# Fitting a helical minibinder to the sigma factor RpoE

A surface that mixes charged and nonpolar side chains poses a chemical problem: a binder must cover the oily parts without stranding polar groups away from water. The site considered here, on the bacterial RNA polymerase sigma-24 subunit RpoE, has this character. All structures and effects below were predicted by computation, and real binding may differ.

Target: MSENEKTVDQEIIRFYKVGDQERALKLFTNQYQTKLYSLAYRMLGNHDDAMDALQEILLQVHRSLRNFKGQSSLYTWVYRLSSNVCFNFRKKRSRTSNQIEWEESLQAVMLPIERPNEDPDKMCESKYNQFLVQQAILKLPETQRALLILHDLEGIPVPEVASILNINTNAAKSRIHRGRAALRNIISKGFVVKGMEGVGVFSAEDSNKIM

Starting binder: PPRRRRRRRLTSEERLEELQDAYFRFQLRPVGFNFQFGIALKNGNIEQMRELVRKFREVKEEFEEEFEDILEE

The 73-residue binder met the target with two helices. Each step added mutations to the template, the best design so far, which was replaced only when a variant improved on it.

## The face of the first helix

Step 1 made D21E+G32W. Binder D21 had formed a salt bridge with target R184, while G32 grazed target R42 and L153. With these mutations, the binder was predicted to grip worse. No reliable pose emerged; tryptophan may have been too bulky, or the longer acid may have misaligned the bridge.

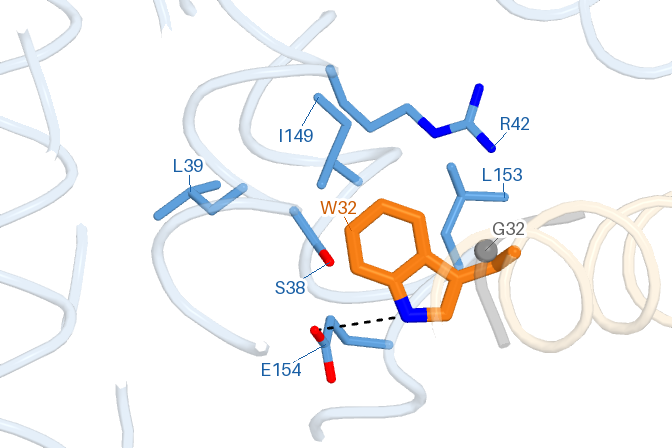
G32W near target R42 and L153, with the old side chain gray, the new one orange and target residues blue. Here and below, any dashes link polar atoms that lie close in one sampled model; the text goes by what most predictions agree on, which may be fewer bonds.

In step 2, F33N+N43V changed a ring resting on target E154 and an amide brushing target T34, L111 and P112. Relative to the template, this made a poorer predicted binder. Its placement was uncertain; lost aromatic packing was one possible cause.

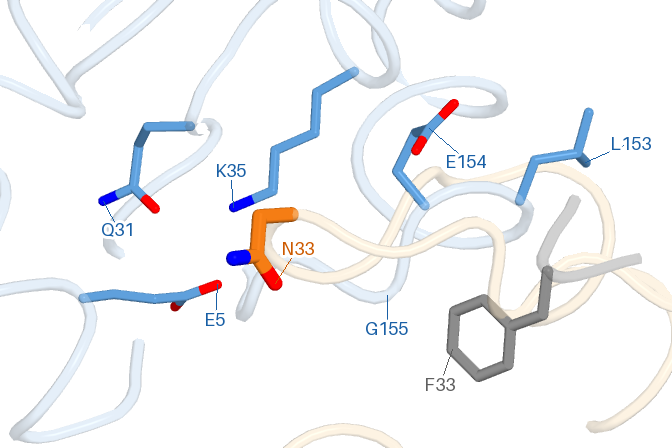
F33N near target L153, E154 and G155, with the variant laid onto the earlier pose.

Step 3 tried R25V+V31A. Binder R25 had lain against target R180, and V31 against target Q130 and V133, its backbone hydrogen-bonded to target R42. The pair hindered modelled binding and left no dependable structure. Alanine may have underfilled its site, or valine at 25 may have weakened the helix.

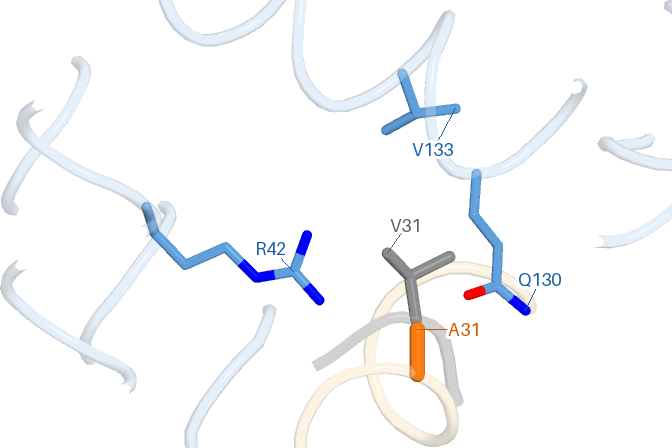
V31A beside target R42, Q130 and V133.

Step 4, F35R+I39Q, altered neighboring helical turns. Binder F35 had nestled among target Y37, S38, Y41 and R42, and I39 against target T34 and Y37. The computed grip was worse, and the geometry unresolved. Polar replacements plausibly suited this aromatic patch poorly.

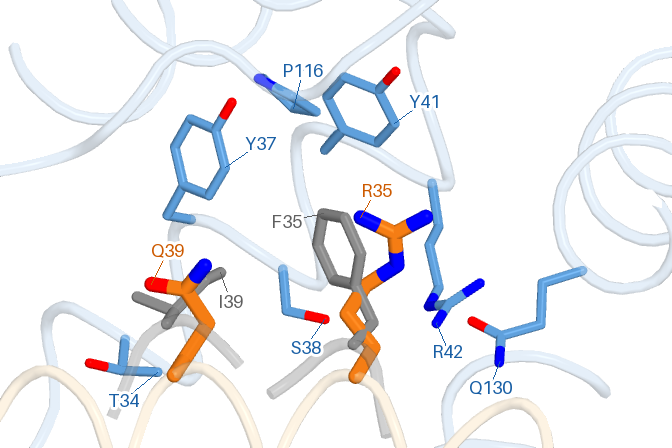
F35R+I39Q among target T34, Y37, Y41 and R42.

Step 5, Q27M+F35T, replaced the same ring along with a glutamine lacking steady target contact. The variant was a poorer predicted binder and could not be placed reliably. Both substitutions at 35 thus suggested a need for the ring, although neither was tested alone.

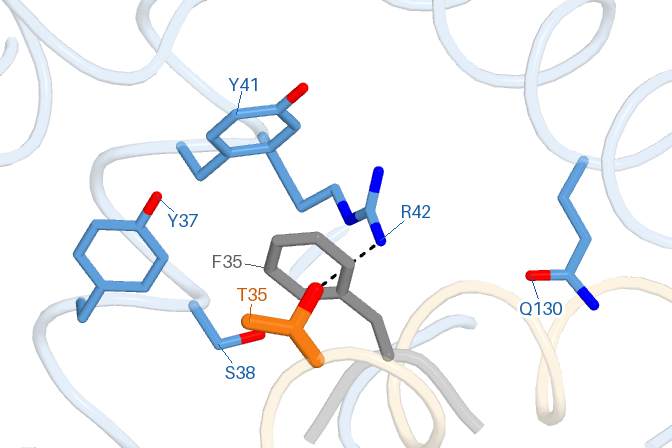
F35T facing target Y37, S38, Y41 and R42.

Step 6 introduced Q20E+Q27F, where neither glutamine had a consistent target partner. This helped predicted binding, and the variant became the template. In a shifted pose, F27 packed against target N129 and V133, whereas E20 only skimmed target R184. Binder L28 also reached target L153, although the salt bridge from binder K42 to target E114 was lost. Added nonpolar burial offered a plausible explanation, but the two mutations were not separated.

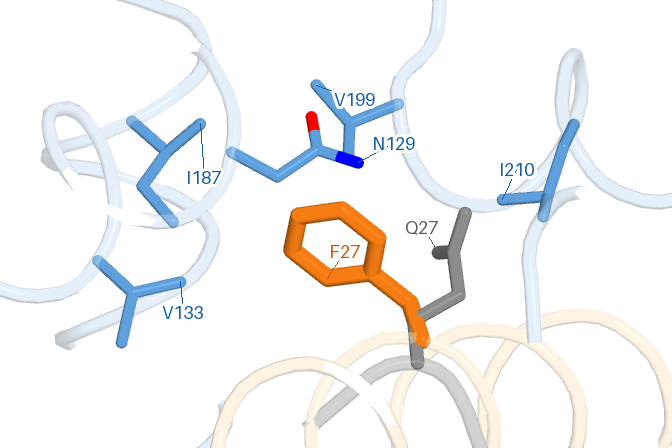
Q27F near target N129 and V133, with the old binder laid onto the new pose.

## Where the two helices meet the target

Step 7 made V31N+K42G. Binder V31 had packed against target Q130 and V133, with backbone hydrogen bonds to target R42 and Q130; K42 had bonded to target S105. The binder was expected to grip far worse, and its pose was undetermined. Both asparagine and glycine favor helices only weakly, so backbone stability may have suffered along with the contacts.

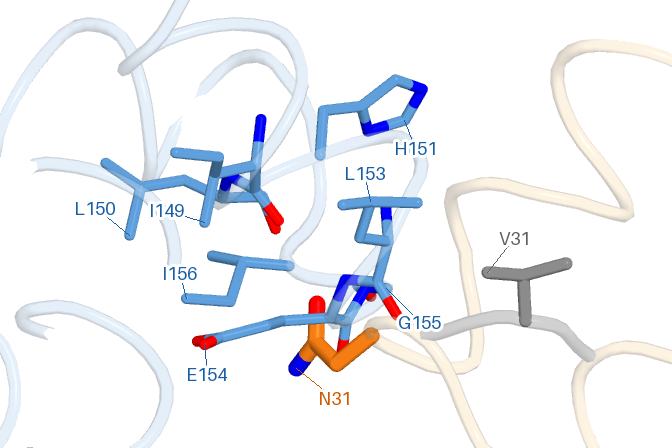
V31N with target L150, L153 and E154, the variant laid onto the earlier pose.

Step 8, Q48M+E51Q, concerned the second helix. Binder Q48 had touched target T34, and E51 had hydrogen-bonded to target S2 near the like-charged target E5. The result was an equivalent predicted binder, so the template stayed. M48 spread across target Q31, T34 and K35, while Q51 bonded to target Q31. Losses, including the bond from binder N45 to target N30, may have offset these gains.

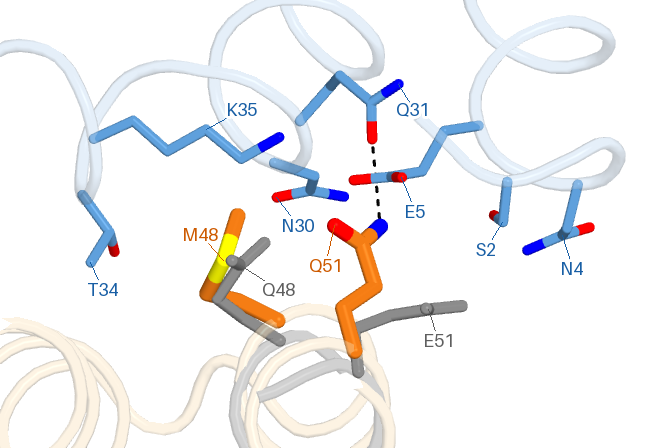
Q48M+E51Q near target E5, Q31, T34 and K35.

Step 9 combined K42G+E51Q, changing the residues bonded to target S105 and S2. This greatly hindered computed binding, leaving no trustworthy pose. Since E51Q had been tolerated alongside Q48M, suspicion fell on the glycine shared with step 7.

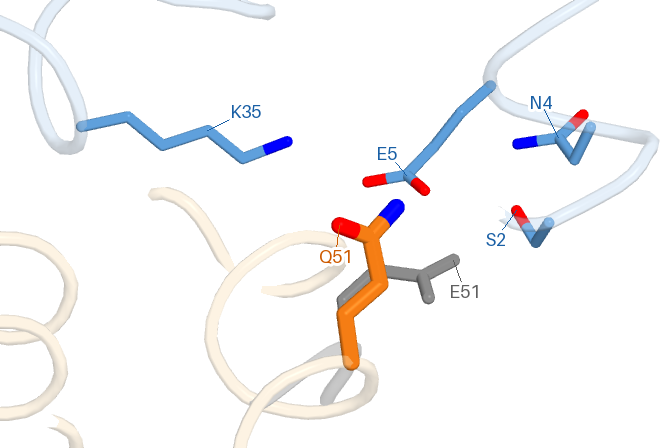
E51Q near target S2, N4 and E5.

## Along the flanks of the first helix

Step 10 made F27R+N43Q. Binder F27 had covered target N129 and V133, while N43 lightly touched target Q33 and T34. The modelled grip was far worse. No clear arrangement emerged, but a charge beside nonpolar target V133 would probably have been costly.

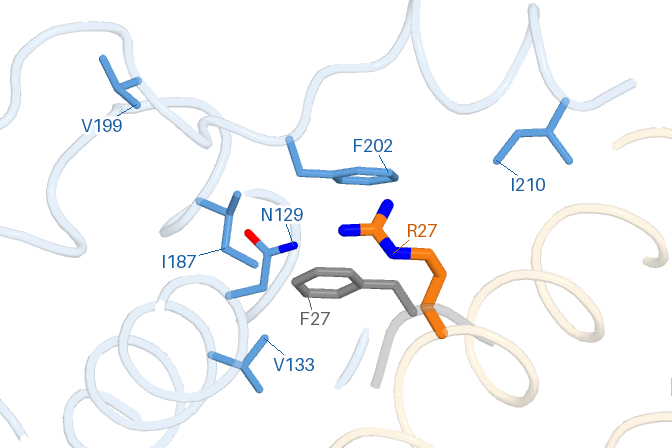
F27R near target N129, V133 and I187.

In step 11, Y23I+N34W replaced a tyrosine without steady target contact and an asparagine that touched target P112 and bonded to the backbone of target I113. This made a far poorer predicted binder, with no secure placement. Tryptophan may have crowded the target loop, though branched isoleucine could also have disturbed the binder helix.

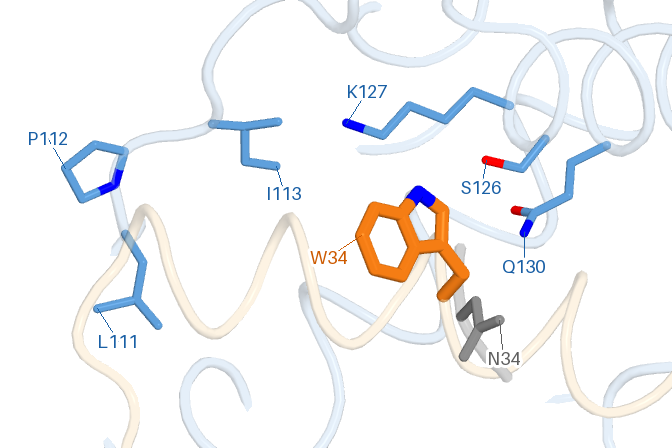
N34W beside target P112 and I113.

Step 12 tried R25M+F63Y. Binder R25 had rested against the like-charged target R180, and F63, in the second helix, had no regular target partner. The pair strongly hindered predicted binding, and the complex was poorly defined. Removing an apparent repulsion was insufficient, and the contacts offered no explanation.

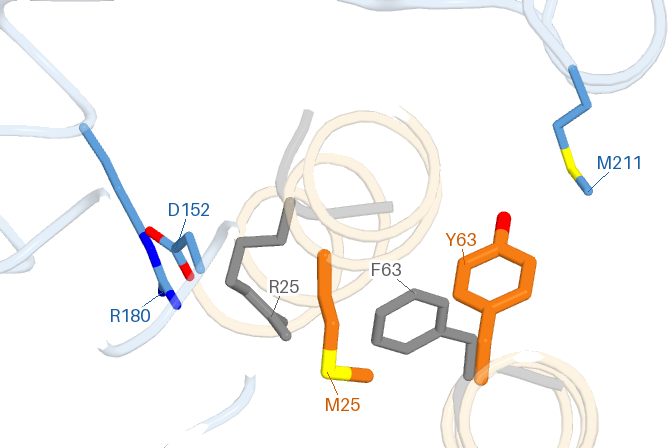
R25M+F63Y with target D152, R180 and M211.

Step 13, R25L+A40H, changed the same arginine and an alanine just reaching target T34. The binder was computed to grip worse. L25 packed against target D152 and R180, and H40 against target T34, but the pose shifted and binder F27 and N34 lost packing on target N129 and P112, respectively. Local gains seemed to come at the expense of the overall fit.

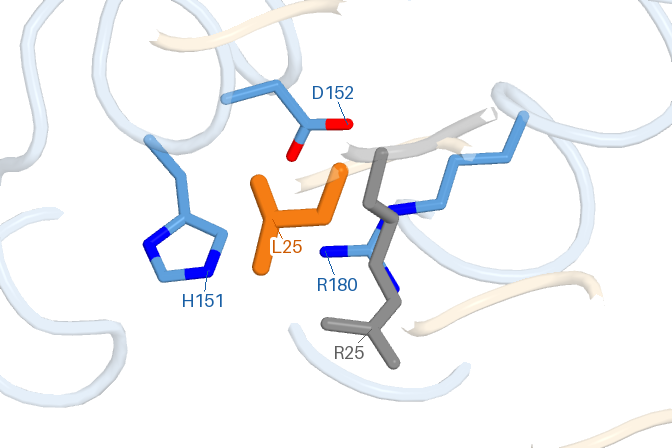
R25L beside target H151, D152 and R180.

## Around the target's R180 helix

Step 14 made Y23F+P30S, at two positions without steady target contacts. The variant was a far better predicted binder and became the template. Neither new residue engaged the target consistently, but the pose moved. Binder R29 gained a backbone-to-backbone hydrogen bond with target D152, Q36 bonded to target E154, and F35 regained packing on target Y37, while several other contacts lapsed.

The same two hydrogen bonds had appeared in step 8 without net benefit, so they seemed an incomplete explanation. Proline cannot donate a helical hydrogen bond, and its removal may have let the helix seat better, although Y23F could also have contributed.

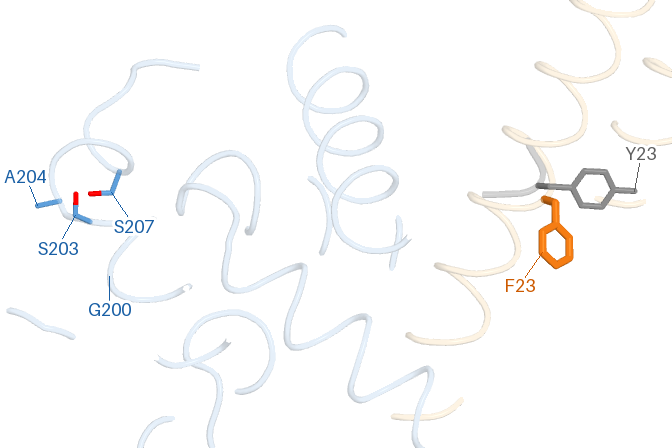
Y23F near target G200, S203, A204 and S207.

Step 15 introduced F24Y+Q48H. Binder F24 had sat among target R180, L183, R184 and I187, and Q48 had hydrogen-bonded to target T34. The pair severely hindered modelled binding. Y24 bonded to the backbone of target R180 and R184 but lost its packing on L183 and I187, while H48 touched target T34 and K35 without the old bond. The new polar contacts probably failed to repay these losses.

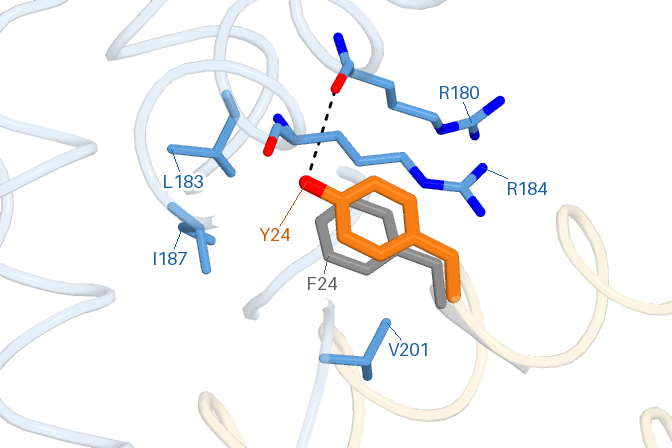
F24Y among target R180, L183, R184 and I187.

Step 16 made R25K+R29Y. Binder R25 had adjoined target R180, while R29 lay across target D152 and G155 and bonded to the D152 backbone. The predicted grip was far worse, with no credible pose. Lysine preserved the charge at 25, so the cause may have been its different shape or the loss of positive charge at 29, beside an acidic patch.

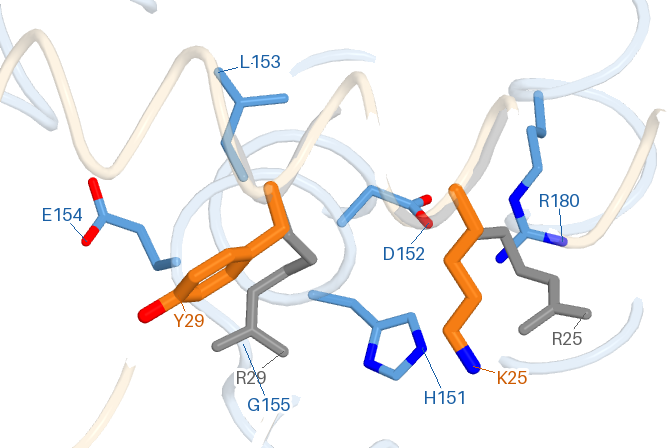
R25K+R29Y near target D152, G155 and R180, with the variant laid onto the earlier pose.

## The whole interface

The best design came from step 14 and carried Q20E+Y23F+Q27F+P30S. It was predicted to bind far better than the start, with a confidently modelled interface.

Final binder: PPRRRRRRRLTSEERLEELEDAFFRFFLRSVGFNFQFGIALKNGNIEQMRELVRKFREVKEEFEEEFEDILEE

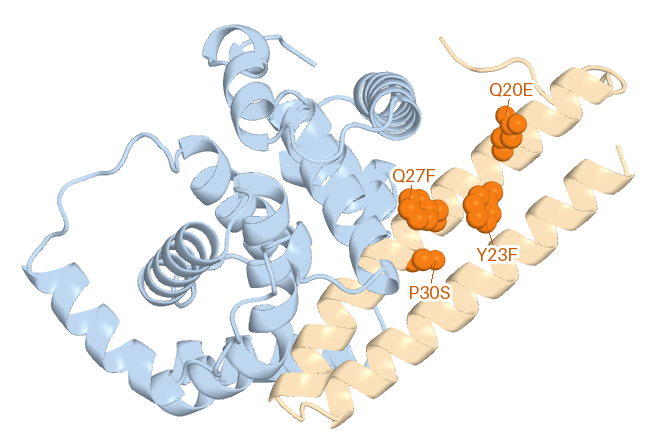
The final complex, with the target pale blue, the binder pale orange and side chains differing from the start as orange spheres.

The predictions favored a nonpolar ridge on the binder's first helix: F24 and L28 around target L183, F27 and V31 against target V133, and F35 and I39 over target Y37. Polar binder residues bordered it, with R29 at target D152, Q36 bonded to target E154, and K42 paired with target E114. The second helix tolerated methionine at 48 together with glutamine at 51.

Because mutations came in pairs, single-position preferences remained inferences. Within that limit, the predictions favored keeping binder R25 despite its like-charged neighbor, and pairing phenylalanine at 23 with serine in place of proline at 30. They disfavored polar or smaller residues on the ridge, tryptophan at 32 or 34, and glycine at 42.